Side-chain changes in a minibinder directed at a bacterial KTSC domain

The target is a bacterial KTSC domain-containing protein, and the sequence used may be a single domain of it. The site comprises a helix with several polar side chains, aromatic and aliphatic residues on adjacent strands, and the surrounding loops.

Target sequence: MTPYRNLAGNSGVSAFEIRDDSIEVRFANGVTYLYDYGTPGRAHVEQMKRHARAGRGLSSYISQERPPYAAKSDH

Starting binder, 73 residues: MSEERKKQLRKMAKAMFLEYIENYPEKSYEEIKSSLKLFFDRMFADSEEEKEVIDSVYDELREMYEEFKRANS

The predicted pose of the binder on its target:
Amino acid sequence: MTPYRNLAGNSGVSAFEIRDDSIEVRFANGVTYLYDYGTPGRAHVEQMKRHARAGRGLSSYISQERPPYAAKSDH
Amino acid sequence: MSEERKKQLRKMAKAMFLEYIENYPEKSYEEIKSSLKLFFDRMFADSEEEKEVIDSVYDELREMYEEFKRANS
């Protein structure tokens, strides 16, 4: 996974992985969520990719918009 | 649960709360708390211990919210 830059310094996200039709987001406690074009859909996934690449706002986007995830992993 | 894990969970919750306030300053404390509680309850659906640790933070978050508002008024 790619380390999340966390430019604002106030994020619960630690890492992400961008693929063509998905993004995986890992939180500081190790929980990882998969978001893909099936769930929550393209609009959410692409917005999350923008935040992930920017290093800002990914955690607040997820907590505010609460997009459903396609899969969850505690590994 | 170890004390180190409890500290990590509290730190994560506070960090997410601060980012939320900074990016959505128009939201009330109650709106932010409700969104975060829904997010964490889902993340820890299978763990009462982790939920209890997170629940213990919300009173402190109200104080942090009020301090943030005073500093930015």
């Amino acid at each position: 996974m790619t380390p999340y830059r966390n430019l604002a310094g106030n994020s619960g996200v630690s890492a992400f992985e961008i693929r063509d039709d998905s993004i995986e987001v890992r939180f500081a406690n190790g929980v990882t969520y998969l978001y893909d074009y099936g769930t929550p859909g393209r609009a959410h996934v692409e917005q999350m990719k923008r935040h992930a690449r920017a290093g800002r706002g990914l955690s607040s986007y997820i907590s505010q918009e609460r997009p459903p995830y396609a899969a969850k992993s505690d590994h | 649960m170890s004390e180190e894990r409890k500290k990590q969970l509290r730190k994560m919750a506070k960090a997410m709360f601060l980012e939320y306030i900074e990016n959505y300053p128009e939201k009330s404390y109650e709106e932010i708390k409700s969104s975060l509680k829904l997010f964490f309850d889902r993340m820890f659906a299978d763990s009462e211990e982790e939920k209890e640790v997170i629940d213990s933070v919300y009173d402190e978050l109200r104080e942090m919210y009020e301090e943030f508002k005073r500093a930015n008024s």

Initially, the binder's first helix runs past target Asn10, Gly12, Ala28 and Asn29 and hydrogen bonds to Ser59, Ser60 and Gln64 of the target helix. Its second helix covers target Phe27, Val31, Tyr33 and Ile62. Each mutant is made from, and compared with, the best design so far, called the template. All structures are computational predictions, and all effects are calculated from their interfaces rather than measured.

M12G is predicted to destabilize the complex. Binder Met12, in the first helix, rests against target Ala28 and Asn29, and with glycine there the binder cannot be placed reliably. Loss of this packing is a likely cause, although glycine may also loosen the helix.

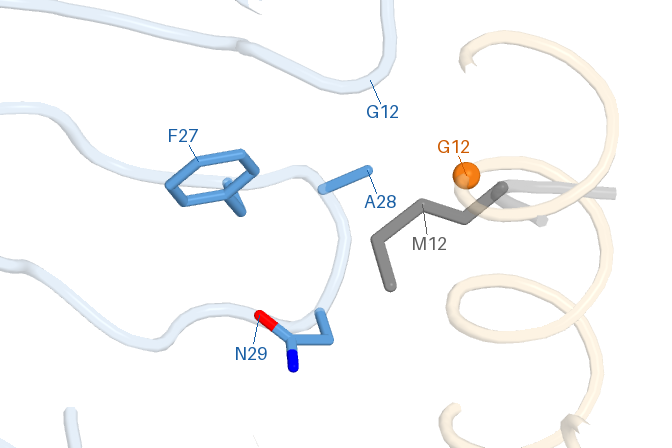
M12G, with the old side chain in gray, the new residue in orange, and target Gly12, Phe27, Ala28 and Asn29 in blue. In every panel, a dashed line is a polar contact in that particular model; a bond that most other predictions lack is treated as absent in the text.

Combining F39H and F44W in the second helix is also predicted to destabilize the complex. Binder Phe39 sits among target Phe27, Tyr33 and Ile62, whereas binder Phe44 only grazes target Asn29. The mutant has no well-defined binding mode. Polar histidine may suit the hydrophobic patch poorly, but the bulkier tryptophan could also contribute.

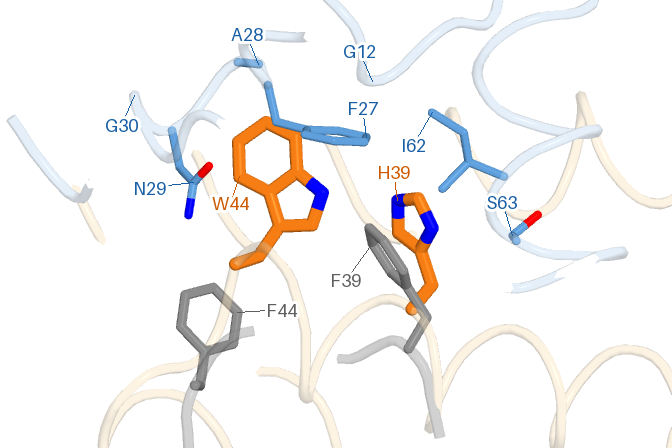
F39H and F44W laid onto the template's pose, with target Phe27, Asn29 and Ile62.

M16I with R42K leaves predicted stability essentially unchanged. Binder Ile16 meets target Gly12 and Phe27 as the methionine does, while Lys42 has a lighter contact with target Tyr69 than the arginine. Some packing shifts around binder Phe39 and Met43, but these conservative changes appear tolerated together. Neither is kept.

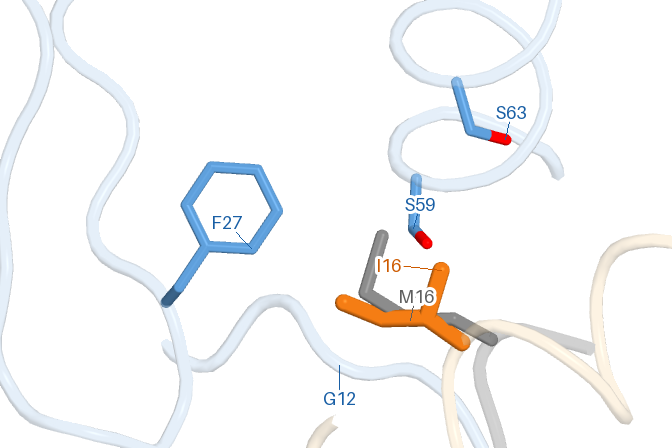
M16I beside target Gly12, Phe27, Ser59 and Ser63.

The Q8R and L18Y mutant is predicted to be about as stable in complex as the template, which is retained. Binder Gln8 skims target Ala28, and Arg8 finds no consistent partner. Tyr18 lies against target Asn10 just as the leucine does, so the ring seems to add little.

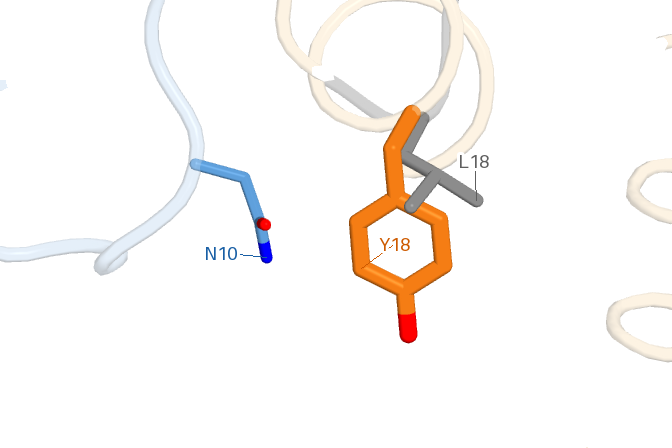
L18Y next to target Asn10.

Together, L18E, Y20H, N23D and R42K have no appreciable effect on predicted stability and are not adopted. Binder Glu18 and His20 make only marginal contacts, giving up packing on target Asn10, Ser63 and Gln64 and a hydrogen bond to Gln64. Binder Asp23 preserves the bond to target Ser60, and Lys42 still lies on target Tyr69. The contacts lost appear dispensable or compensated.

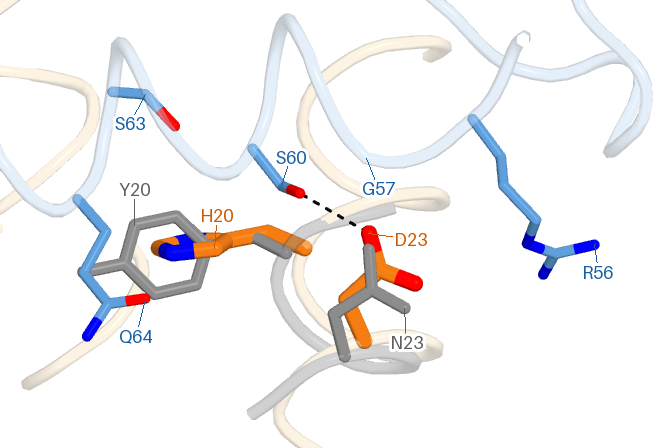
Y20H and N23D facing target Ser60, Ser63 and Gln64.

L9N is predicted to stabilize the complex strongly. Binder Leu9, in the first helix, hardly reaches target Asn29, whereas the new asparagine hydrogen bonds to it. An amide can both donate and accept hydrogen bonds, which probably suits this polar loop better than a hydrocarbon. A bond from binder Ser35 to target Arg66 also appears, but it arises without net benefit in the Q8R and L18Y mutant too. The L9N design becomes the template.

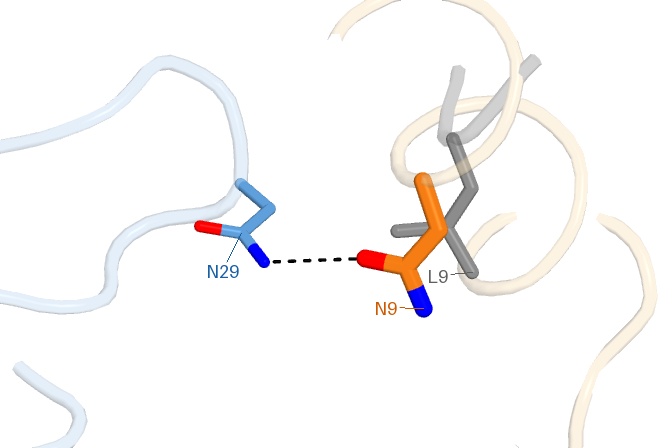
L9N beside target Asn29.

Y20N is predicted to be neutral. Binder Tyr20 leans on target Ser63 and Gln64, while the smaller asparagine contacts Ser60 and Gln64 and hydrogen bonds to Ser63. Elsewhere, binder Tyr24 trades a bond to target Gln64 for one to Glu65. Gains and losses seem to balance, and the template stays.

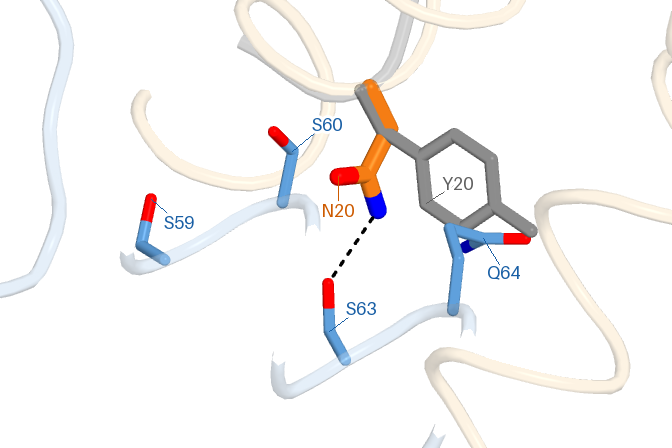
Y20N with target Ser59, Ser60, Ser63 and Gln64.

The first-helix changes R5D, A15I, L18K and Y20R are predicted to destabilize the complex severely. In the template, binder Arg5 brushes target Asn29, Ala15 and Leu18 lie against target Ser11 and Asn10, and Tyr20 meets the target helix. No dependable arrangement emerges for the mutant. Isoleucine may crowd the loop where alanine fits, but the four effects cannot be separated.

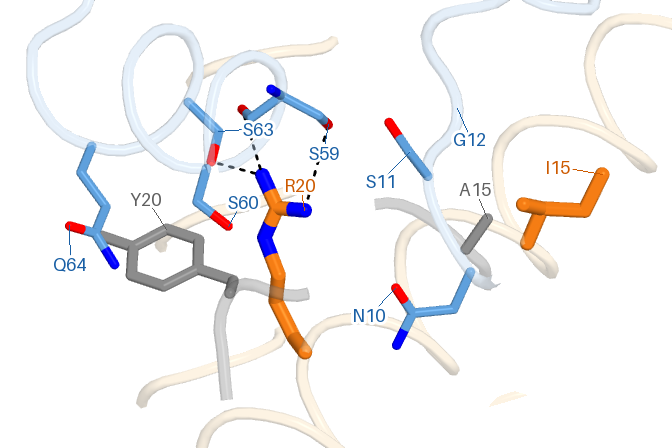
Y20R and A15I with target Asn10, Ser11, Ser63 and Gln64.

A large destabilization is predicted for Y20S with F39D. Binder Ser20 keeps only the contact with target Gln64. Asp39 touches target Ser63 and abandons the phenylalanine's packing on Phe27, Tyr33 and Ile62, and the bond from binder Asn9 to target Asn29 disappears. Since position 20 tolerates the small asparagine, the likelier cause is replacing an aromatic ring with a charge at a hydrophobic patch.

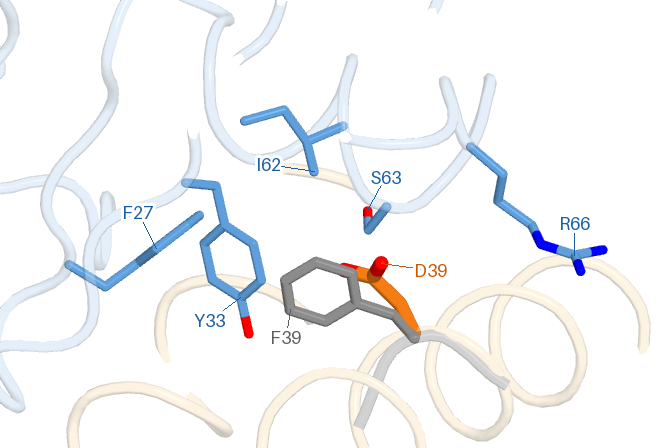
F39D among target Phe27, Tyr33, Ile62 and Ser63.

R42W, in the second helix, is predicted to destabilize the complex. Binder Arg42 rests on target Tyr69, and tryptophan keeps that contact while adding target Pro67 and Pro68. The contacts do not explain the result, which shows that touching more of the target need not improve a design.

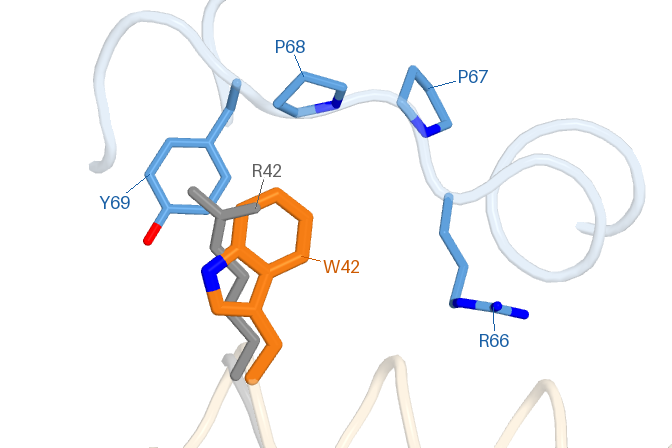
R42W against target Pro67, Pro68 and Tyr69.

Pairing L36K with F39I is predicted to destabilize the complex greatly. In the template, binder Leu36 has a glancing contact with target Ser63, and Phe39 occupies the hydrophobic patch. The mutant's position on the target is uncertain. Branched isoleucine may fail to reproduce the ring's flat packing surface, or the lysine may disturb the binder's own fold.

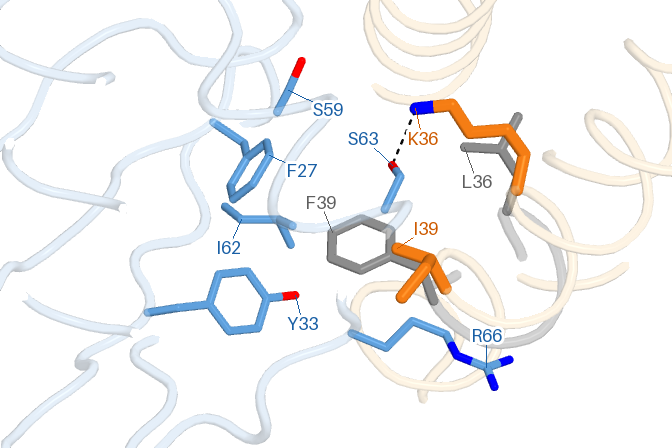
F39I and L36K with target Phe27, Tyr33, Ile62 and Ser63.

Pairing Y20N with R42K is predicted to stabilize the complex, and both changes enter the template. Binder Asn20 again replaces the tyrosine's packing on target Ser63 with a hydrogen bond, and Lys42 takes over the arginine's contact with target Tyr69. Because Y20N alone is neutral on the same template, the lysine appears to help in this setting. However, R42K also occurs in two neutral mutants, so the benefit may depend on the combination.

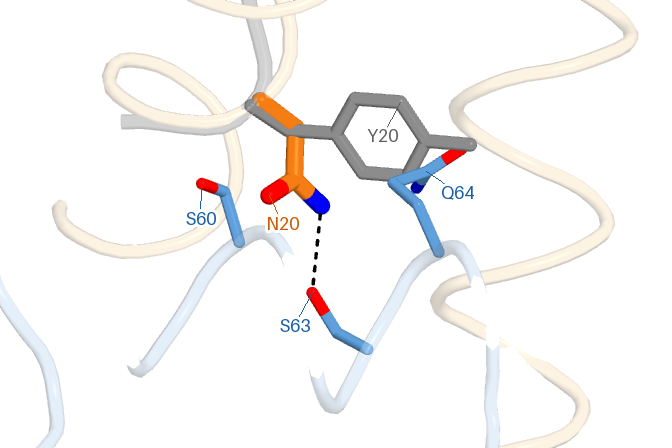
Y20N facing target Ser60, Ser63 and Gln64.

For M16R, E19M, I32V and M43L, the prediction is a strongly destabilized complex. In the template, binder Met16 covers target Gly12 and Phe27, Glu19 hydrogen bonds to target Ser60, the Ile32 backbone bonds to target Gln64, and Met43 lies across target Phe27, Val31 and Tyr33. The mutant cannot be positioned with confidence. Plausibly, arginine brings charge to a nonpolar contact and methionine cannot replace the carboxylate's hydrogen bonds, though no change is isolated.

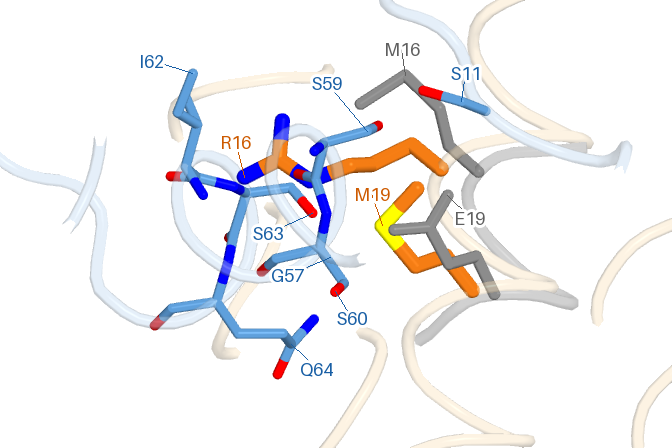
E19M and M16R laid onto the template's pose, with target Ser59, Ser60, Ile62 and Ser63.

Q8L, M16I, E19D and A45E together are predicted to stabilize the complex. Binder Leu8 exchanges the glutamine's hydrogen bond to the target Ala28 backbone for packing against that residue, and still meets target Asn29. Binder Ile16 keeps target Gly12 but moves from Phe27 to Ser59. The shorter Asp19 retains the glutamate's bonds to target Ser60 and adds one to Ser59, suggesting a good fit between the carboxylate and the two hydroxyls. Glu45, in a binder loop, just reaches target Tyr69, where alanine has no steady contact. All four are carried forward, with no single one credited.

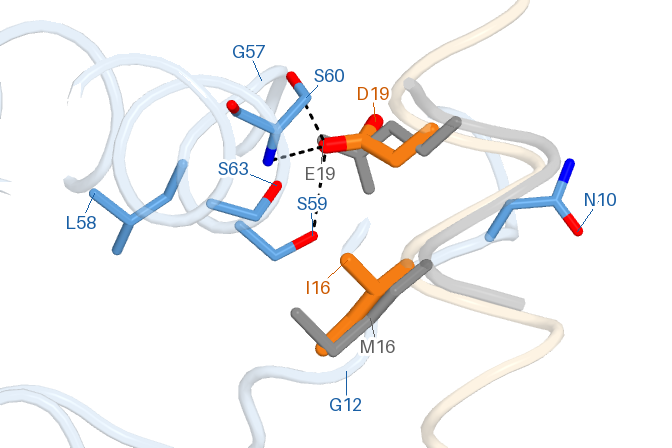
E19D and M16I with target Gly12, Ser59 and Ser60.

The set N9D, N23L, Y24K and L38F is predicted to destabilize the complex. Binder Asp9 still bonds to target Asn29, and Phe38 keeps the leucine's contact with target Arg66. Leu23, however, cannot make the asparagine's hydrogen bond to target Ser60, and Lys24, in the binder's connecting loop, retains target Gln64 but loses Ser60. Reduced engagement of that serine is a reasonable, unproven explanation.

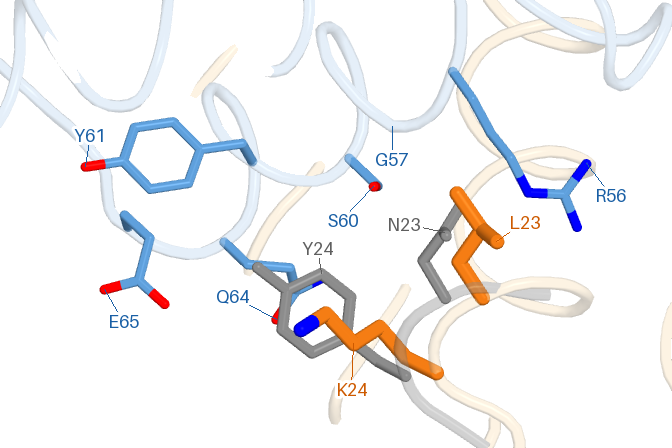
Y24K and N23L near target Arg56, Gly57, Ser60 and Gln64.

Introducing M12Y, D19H, N23G and K27T is predicted to destabilize the complex sharply. These changes replace binder Met12 at target Ala28 and Asn29, along with three side chains that hydrogen bond to the target helix at Ser59, Ser60 and Gln64. No trustworthy bound structure results, so loss of this polar network is only a possible cause.

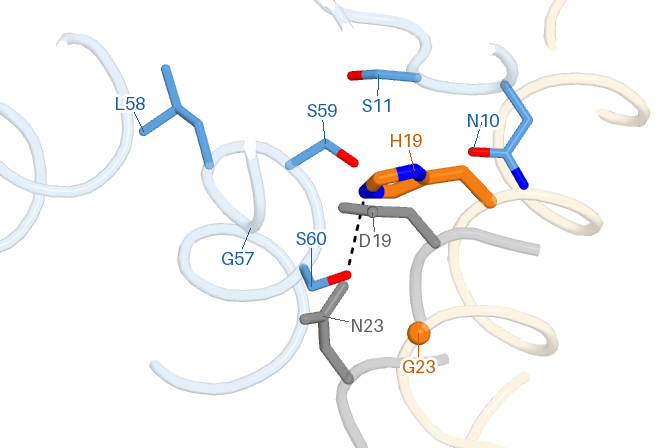
D19H and N23G with target Asn10, Gly57, Ser59 and Ser60.

With I16M, D19E, Y24F and M43H, the complex is predicted to be much less stable. Binder Met16 regains target Phe27, Glu19 still bonds to target Ser59 and Ser60, and Phe24 packs as the tyrosine does. His43 keeps the methionine's contacts and adds hydrogen bonds to target Asn29 and Tyr33. The contacts alone do not account for the loss. Burying a polar imidazole against the hydrophobic strands may be costly, and the two reversions may also contribute.

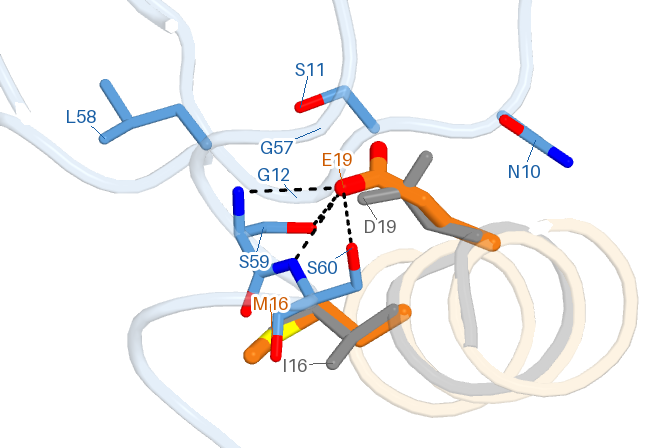
D19E and I16M with target Gly12, Gly57, Ser59 and Ser60.

The best design carries Q8L, L9N, M16I, E19D, Y20N, R42K and A45E. Its interface is modelled with confidence, and its complex is predicted to be far more stable than that of the starting binder.

Final binder sequence: MSEERKKLNRKMAKAIFLDNIENYPEKSYEEIKSSLKLFFDKMFEDSEEEKEVIDSVYDELREMYEEFKRANS

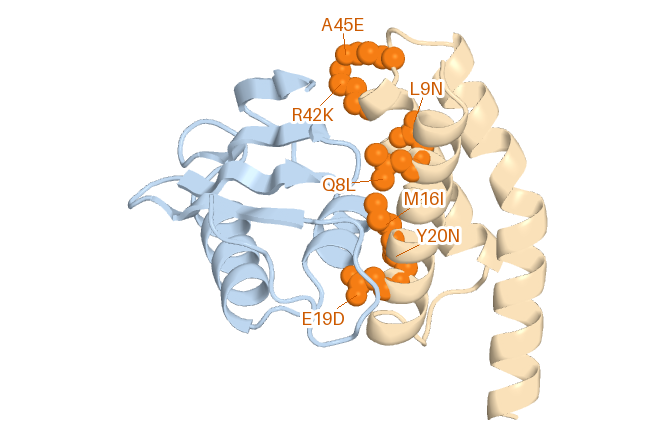
The whole final complex, with the target in pale blue, the binder in pale orange, and side chains that differ from the start as orange spheres.

The predictions favor a binder that combines hydrophobic packing with short polar side chains. Binder Phe39 and Met43 together cover the patch around target Phe27, Val31, Tyr33 and Ile62, suggesting an aromatic ring at position 39 and a flexible nonpolar chain at 43. Every mutant altering either is predicted to be destabilizing, although each carries other changes. On the first helix, methionine at 12 and isoleucine or methionine at 16 supply packing against the target loops.

Among polar contacts, the clearest predicted gain comes from asparagine at binder position 9, opposite target Asn29. Along the target helix, the favored arrangement has a carboxylate at binder position 19 for target Ser59 and Ser60, asparagine at 20 for Ser63 and Gln64, and a hydrogen-bonding side chain at 23 for Ser60. Lysine at 42 is favored in combination with Asn20, while binder positions 8 and 18 appear more permissive. The predictions argue against glycine at 12 and tryptophan at 42 and, less directly, against polar or branched replacements at 39 and 43 and changes that remove the hydrogen bonds to target Ser60.